Side-chain replacements in a minibinder for the chromophore lyase CpcS/CpeS

The target was CpcS/CpeS, a chromophore lyase from cyanobacteria. Its binding site combined a face of beta strands, carrying aromatic and charged side chains, with a helix rich in leucine and arginine.

Target sequence: MADLSGTWLGTYWQEGVPTRFEATLLQSGNTLTGRILDDNYLGEASLTGEVVGRRISFVKRYLTGSHHSISYTGTVSESEDFMQGQWSISRVGSGSWEAHRGGENLMVELQTRLADRVPASVGASALSQ

The starting design was a helical minibinder of 78 residues: SPMTEEERRKKRELRHLTVYALRVAKYSKDPEVMDEMRDKIVRIVNVLQRPEAFRTPAYKDLMDDLERFAERVVKENQ

A model of the two together, with the target as the first chain:
């Protein structure tokens, strides 16, 4: 069973126009909850749904404005670091979406990869105790 | 200093592409590909830490370079 808890960086397309979003997911068993922040005027939304095997489905509901709901369905990669699928608003429209795990500590990860070799400043006696 | 809406959008796009490029490089399991990615990280950090960089060619050049890098690595692994 996939474990999708954590931070995800995503994009959805509506009529060819991309919108970035950041999601924080919490999975408990097959139940999925979370929050999504879109890079648009609609802002923050809640997420509720489920994961069965590598299939994800959830409803995204904006917390302000119209409070409309969007249905998201998709698949999770075997590595559990990528998802993609379709969103839809009943009788209105649909589009694609994708998301990549990560971004939570991106600057720390980048700076760690840039760091010079760590000096061996800790004495061997600390290791032998 | 406060970032404009356009600069925030550019930062988000660079963050997304960086995460994607890192994933693609790690998935390749090719040390030379990861070394190539590592060479770009200095530029990525410099742009992400300096809001004024989003107003210069450095942002666009880096985005183009990362897109080409990721596309090439994906093709090489297929």
């Amino acid at each position: 069973m996939a474990d999708l808890s954590g931070t995800w960086l995503g994009t959805y397309w509506q009529e060819g126009v991309p919108t970035r979003f950041e999601a924080t997911l919490l999975q408990s068993g097959n139940t999925l909850t979370g929050r999504i922040l879109d890079d648009n005027y609609l802002g923050e939304a809640s997420l509720t749904g489920e994961v069965v095997g590598r299939r994800i489905s959830f409803v995204k509901r904006y917390l302000t404005g119209s409070h409309h709901s969007i249905s998201y369905t998709g698949t999770v990669s075997e590595s559990e670091d990528f998802m993609q699928g379709q969103w839809s608003i009943s009788r209105v429209g649909s589009g694609s979406w994708e998301a990549h795990r990560g971004g939570e500590n991106l600057m720390v990860e980048l700076q760690t990869r840039l760091a010079d070799r760590v000096p061996a400043s800790v004495g061997a006696s600390a290791l032998s105790q | 200093s406060p970032m404009t809406e356009e600069e925030r959008r550019k930062k988000r796009e660079l963050r997304h592409l960086t995460v994607y490029a890192l994933r693609v490089a790690k998935y390749s399991k090719d040390p030379e590909v990861m070394d190539e990615m590592r060479d770009k990280i200095v530029r990525i950090v410099n742009v992400l830490q300096r809001p004024e960089a989003f107003r210069t060619p450095a942002y666009k050049d880096l985005m183009d370079d990362l897109e080409r890098f990721a596309e090439r690595v994906v093709k090489e692994n297929q």

Each mutant was made from the parent sequence, meaning the best design up to that point, and compared with it. All structures and binding effects here were computed, and would need experiments to confirm them.

The first mutant changed binder Lys26 to His. This lysine, in helix 1, formed a salt bridge with target Glu109 but lay near the like charge of Arg113. The prediction was reduced binding. The mutant could not be placed on the target with confidence, so the loss of the salt bridge was only a possible explanation.

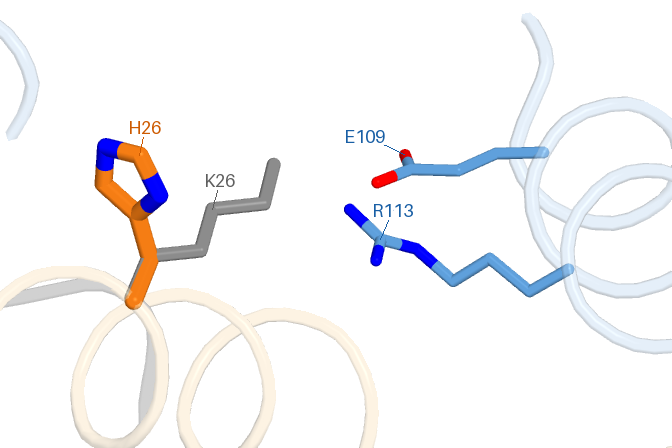
Lys26 to His, overlaid on the parent pose near target Glu109 and Arg113, with the old side chain gray, the new one orange and target residues blue. Only one of the repeated predictions is pictured each time, with dashes for its possible hydrogen bonds; the text follows the consensus of the predictions, so the two can differ.

Next came Arg15 to Leu with Gln49 to Trp. Binder Arg15 hydrogen-bonded to the backbone of target Gly103 and rested against Leu106, while Gln49, in helix 2, touched target Met107. The modelled interaction lost much of its strength. No reliable arrangement emerged, and the effect of removing a hydrogen-bonding group could not be separated from that of adding a bulky ring.

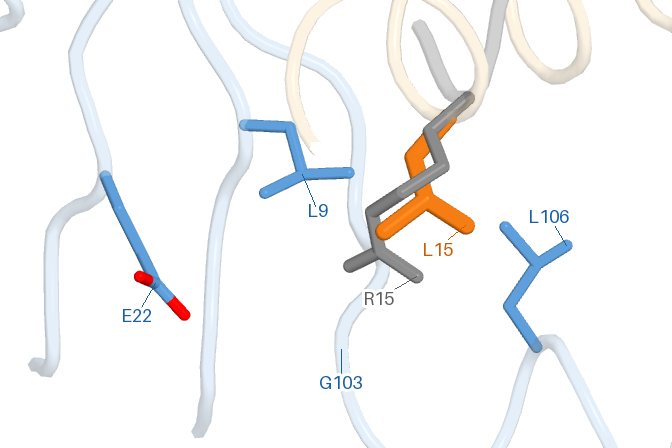
Arg15 to Leu, with target Leu9, Glu22, Gly103 and Leu106.

Arg23 to Ser shortened a helix 1 side chain that lay against target Phe82 and His100. Predicted binding improved greatly, and this became the parent sequence. The binder shifted, with Ser23 touching target Trp13 and hydrogen-bonding to Glu98. Binder Val19 reached target His100 and Tyr20 reached Thr11 and Pro18, although binder Arg12 lost its salt bridge to Asp39. The smaller residue probably let the helix settle better against the strands.

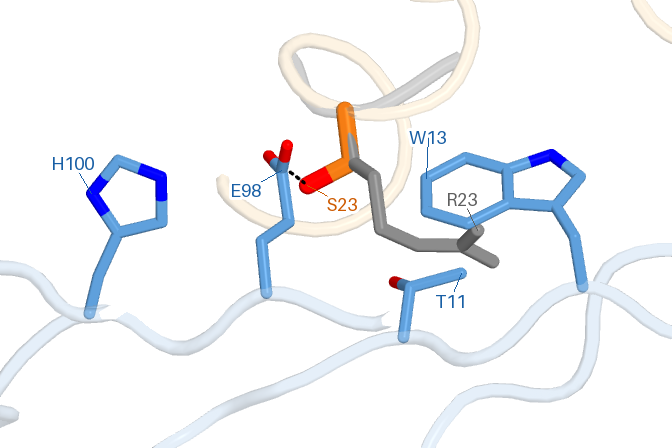
Arg23 to Ser, overlaid in the mutant's pose, with target Thr11, Trp13, Glu98 and His100.

Tyr20 to Ser removed the binder ring that now lay across target Thr11, Pro18 and Arg20. The interface was expected to become much weaker. Serine only grazed target His100, the binder moved, and Ser23 lost its contact with Trp13 and its hydrogen bond to Glu98. This suggested that the tyrosine helped hold the helix in position.

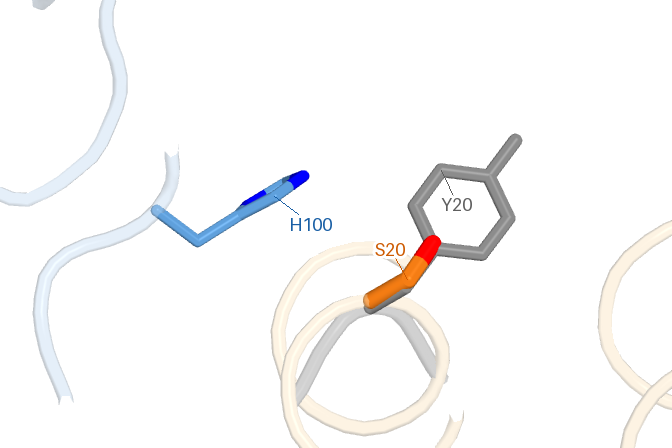
Tyr20 to Ser, overlaid in the mutant's pose, with target His100.

Another mutant paired Tyr20 to Trp, at that same patch, with Ile41 to Met in helix 2, where the isoleucine met target Leu110, Arg113 and Leu114. The prediction was sharply reduced binding. Both new residues kept their predecessors' partners, but binder His16 lost its contact with target Arg20 and its hydrogen bond to the Phe21 backbone. Other contacts formed, so the large drop had no clear explanation and could not be assigned to either replacement.

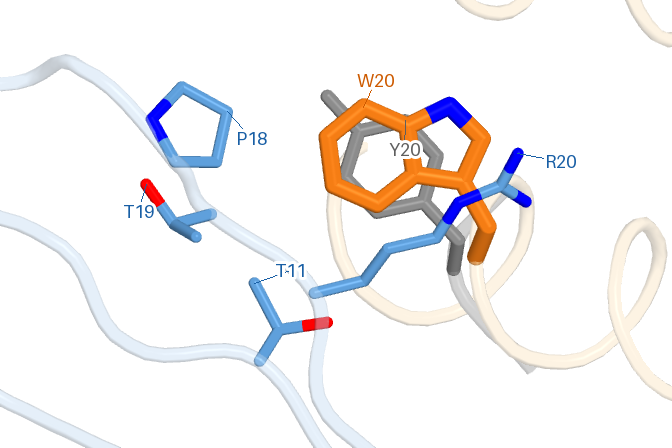
Tyr20 to Trp, with target Thr11, Pro18, Thr19 and Arg20.

Ser23 to Gln was combined with Tyr27 to Gly. Both original residues touched target Trp13, and the serine also hydrogen-bonded to Glu98. The computed interaction lost a great deal of strength. Gln23 bonded to target His100 instead, Gly27 made no lasting contact, and the shifted binder drew Tyr20 away from Thr11 and Pro18. Extra length at position 23, the missing ring or glycine's tendency to loosen helices could each have contributed.

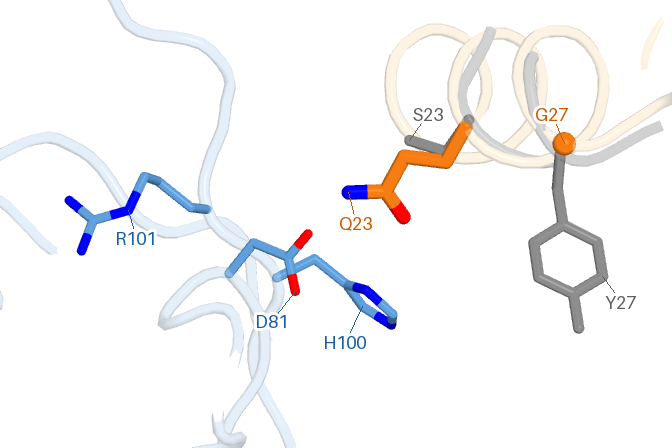
Ser23 to Gln and Tyr27 to Gly, overlaid in the mutant's pose, with target Asp81, His100 and Arg101.

Tyr27 to Arg changed only the binder ring beside target Trp13. Relative to the parent sequence, predicted binding deteriorated severely. The arginine merely brushed target Asp81 and Phe82, and as the pose moved, binder Val19 left His100 and Tyr20 left Thr11. A long, charged side chain seemed a poor partner for the tryptophan.

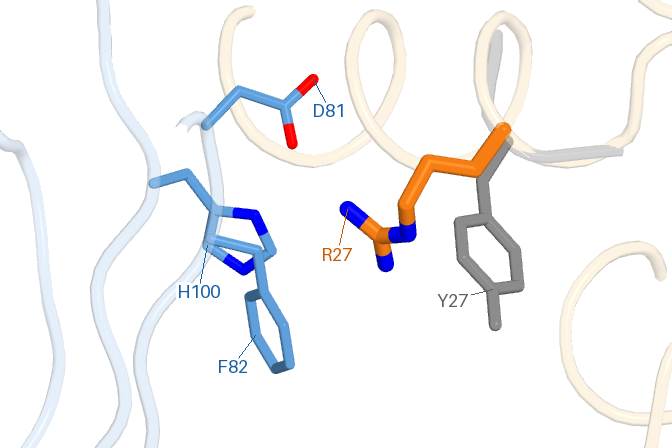
Tyr27 to Arg, overlaid in the mutant's pose, with target Asp81, Phe82 and His100.

Arg15 to Glu and His16 to Lys altered neighbors in helix 1. The arginine touched target Gly103 and Leu106 and formed a salt bridge with Glu104. The histidine lay against target Leu9, Arg20, Phe21 and Glu22, hydrogen-bonding to the Phe21 backbone. The interface was predicted to become stronger, and both replacements were carried forward. Glu15 bonded to the Gly103 backbone and stayed on Leu106, while Lys16 kept Leu9 and formed a salt bridge with Glu22. That charge pair was a plausible source of the gain, though neither replacement was tested alone.

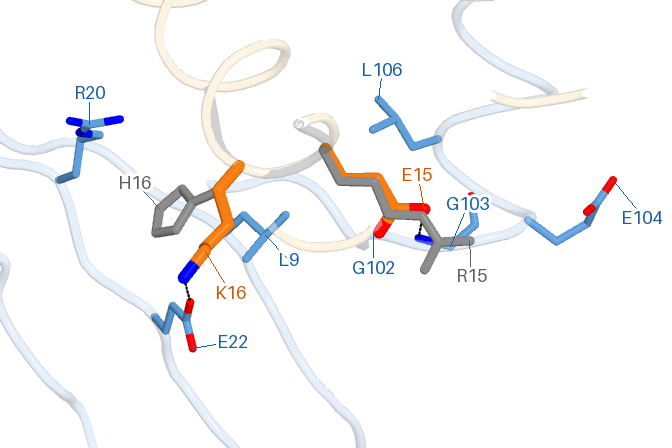
Arg15 to Glu and His16 to Lys, with target Leu9, Glu22, Gly103, Glu104 and Leu106.

Tyr20 to Asp put a short acid in place of the ring covering target Thr11, Pro18 and Arg20. The calculation called for greatly reduced binding and gave no dependable pose. Any attraction to the target arginine apparently could not make up for the tyrosine's broad packing surface.

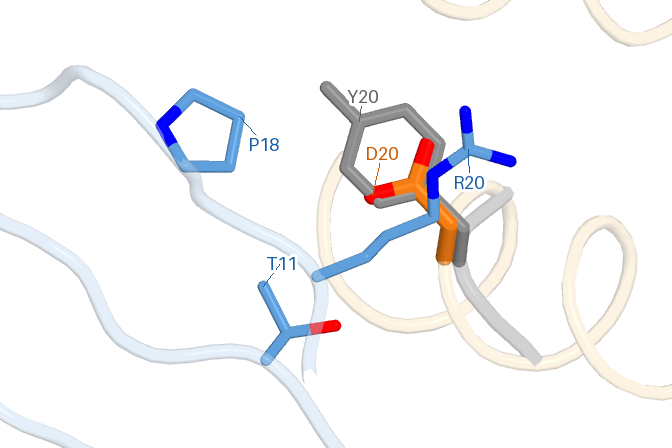
Tyr20 to Asp, with target Thr11, Pro18 and Arg20.

Tyr20 to Ala trimmed the same ring, alongside Val42 to Ala in helix 2, where the valine touched target Leu114. The modelled interaction was far weaker than that of the parent sequence. The binder took a different pose, with Ala20 on target Leu110 and Ala42 just reaching Ser28. Together, the replacements probably removed too much surface to sustain the earlier arrangement.

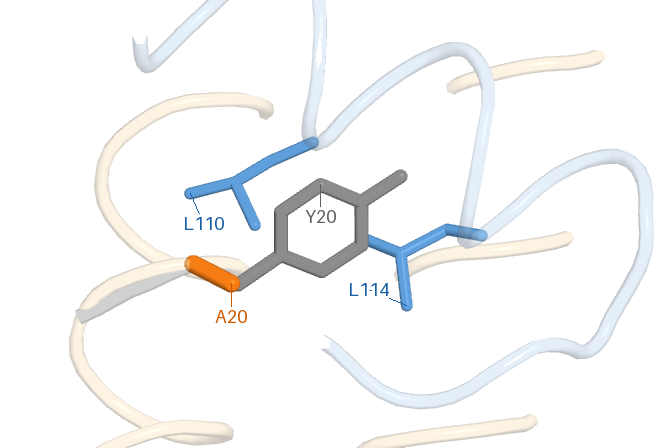
Tyr20 to Ala, overlaid in the mutant's pose, with target Leu110 and Leu114.

Glu15 to Asn came with Lys26 to Arg. The glutamate bonded to the target's Gly103 backbone and touched Leu106, while the lysine now hydrogen-bonded to target Gln84 and paired with Glu98. Predicted binding deteriorated greatly. Asn15 stayed on Leu106 without the backbone bond, and Arg26 kept the salt bridge but approached target Arg113. Charge repulsion may have hurt, though the two effects were not separated.

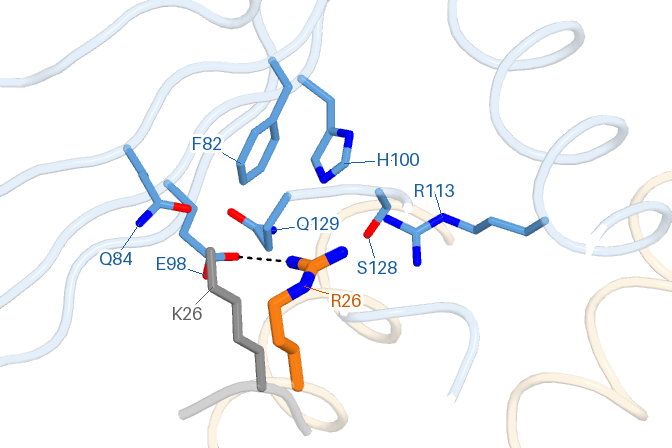
Lys26 to Arg, with target Phe82, Gln84, Glu98, His100 and Arg113.

Val24 to Ile slightly enlarged a helix 1 residue touching target Pro18. The interface was expected to become neither stronger nor weaker, and the valine stayed. Isoleucine met the same proline, so its extra carbon seemed to find nothing useful to cover.

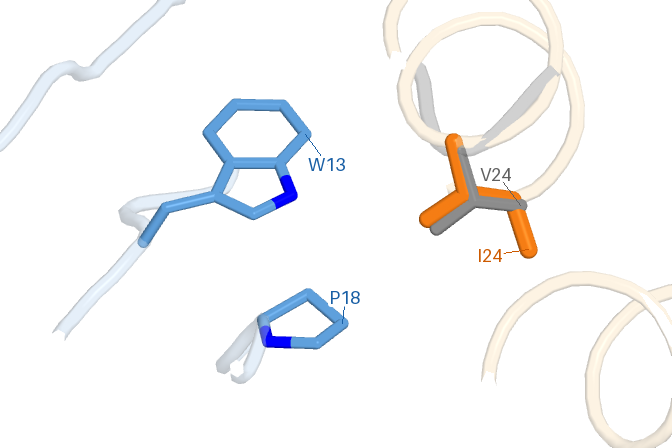
Val24 to Ile, with target Trp13 and Pro18.

Lys26 to His was then tried in the current parent sequence, where the lysine engaged target Gln84 and Glu98. The prediction was enhanced binding, and the replacement was kept. His26 lay against Glu98 and hydrogen-bonded to it, although binder Tyr20, Ser23 and Val24 lost touch with target Thr11, Trp13 and Pro18, respectively. The contacts therefore explained the gain only partly. The same replacement had fared worse in the starting design, probably because position 26 faced different partners before the binder shifted.

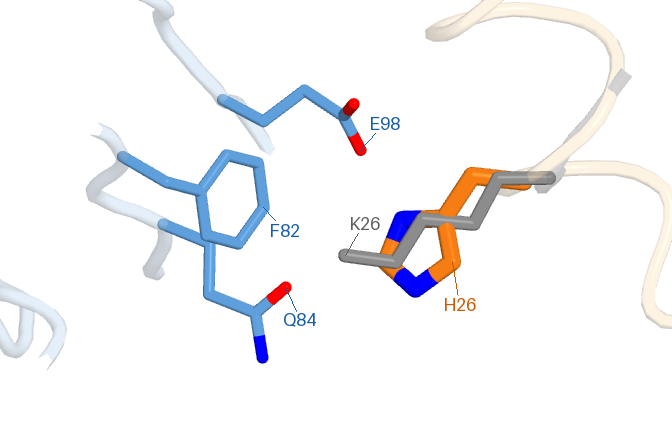
Lys26 to His, with target Phe82, Gln84 and Glu98.

Tyr27 to Gln was paired with Arg38 to Asp. The tyrosine touched target Trp13, and the arginine, in helix 2, lay against the similarly charged target Arg117. The computed interaction kept about the same strength, so neither replacement was retained. Gln27 still touched Trp13, and Asp38 formed salt bridges with target Arg113 and Arg117. Better charge matching may have offset the loss of the ring, or both changes may have mattered little.

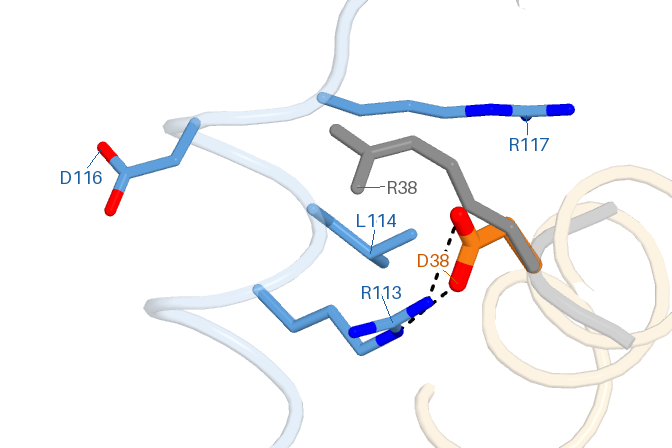
Arg38 to Asp, with target Arg113, Leu114, Asp116 and Arg117.

Glu15 to Lys reversed the charge of a binder residue that now touched only target Leu106. Predicted binding persisted essentially unchanged, and the glutamate remained. Lysine kept that contact, hydrogen-bonded to the Gly103 backbone and paired with Glu104. Such polar contacts compete with water, which may explain why they brought no net benefit.

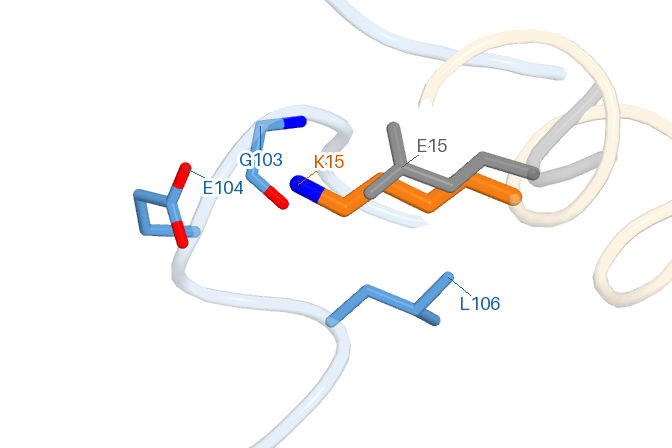
Glu15 to Lys, with target Gly103, Glu104 and Leu106.

Leu22 to Arg changed a helix 1 residue that rested against target Arg113. The interface was predicted to become much weaker, and no trustworthy pose was found. Leucine can pack along the hydrocarbon part of an arginine, whereas a second positive charge there would probably be repelled.

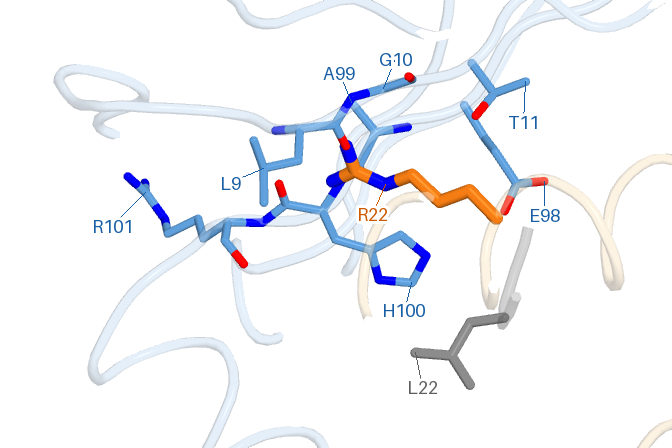
Leu22 to Arg, overlaid on the parent pose, with target Leu9, Thr11, Glu98 and His100.

The best design overall carried Arg15 to Glu, His16 to Lys, Arg23 to Ser and Lys26 to His. It had a confidently modelled interface and was predicted to bind far better than the start.

Final sequence: SPMTEEERRKKRELEKLTVYALSVAHYSKDPEVMDEMRDKIVRIVNVLQRPEAFRTPAYKDLMDDLERFAERVVKENQ

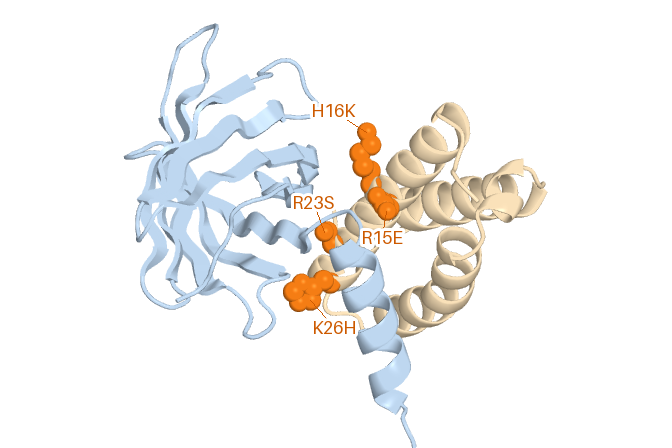
The final complex, with the target pale blue, the binder pale orange and side chains that differ from the start as orange spheres.

On the target's strands, the predictions favored a small hydrogen-bonding serine at binder position 23 and, in the resulting pose, histidine at 26, both facing target Glu98. They favored tyrosine at 20 against target Pro18 and Arg20, since every mutant lacking it fared far worse. Lysine at 16, introduced with glutamate at 15, suited target Glu22. Position 15 accepted a long side chain of either charge beside Leu106, and position 27 appeared to need a residue that stayed on Trp13.

Nonpolar side chains supplied much of the remaining interface. Binder Val19 sat among target Leu9, His100 and Leu106, while binder Leu22, Ile41, Val45 and Leu48 covered the target helix from Met107 to Leu114. The predictions argued against long side chains at 23, small or acidic ones at 20, and arginine at 22, 27 and possibly 26. They favored keeping helix 1 seated on the strands over simply adding salt bridges.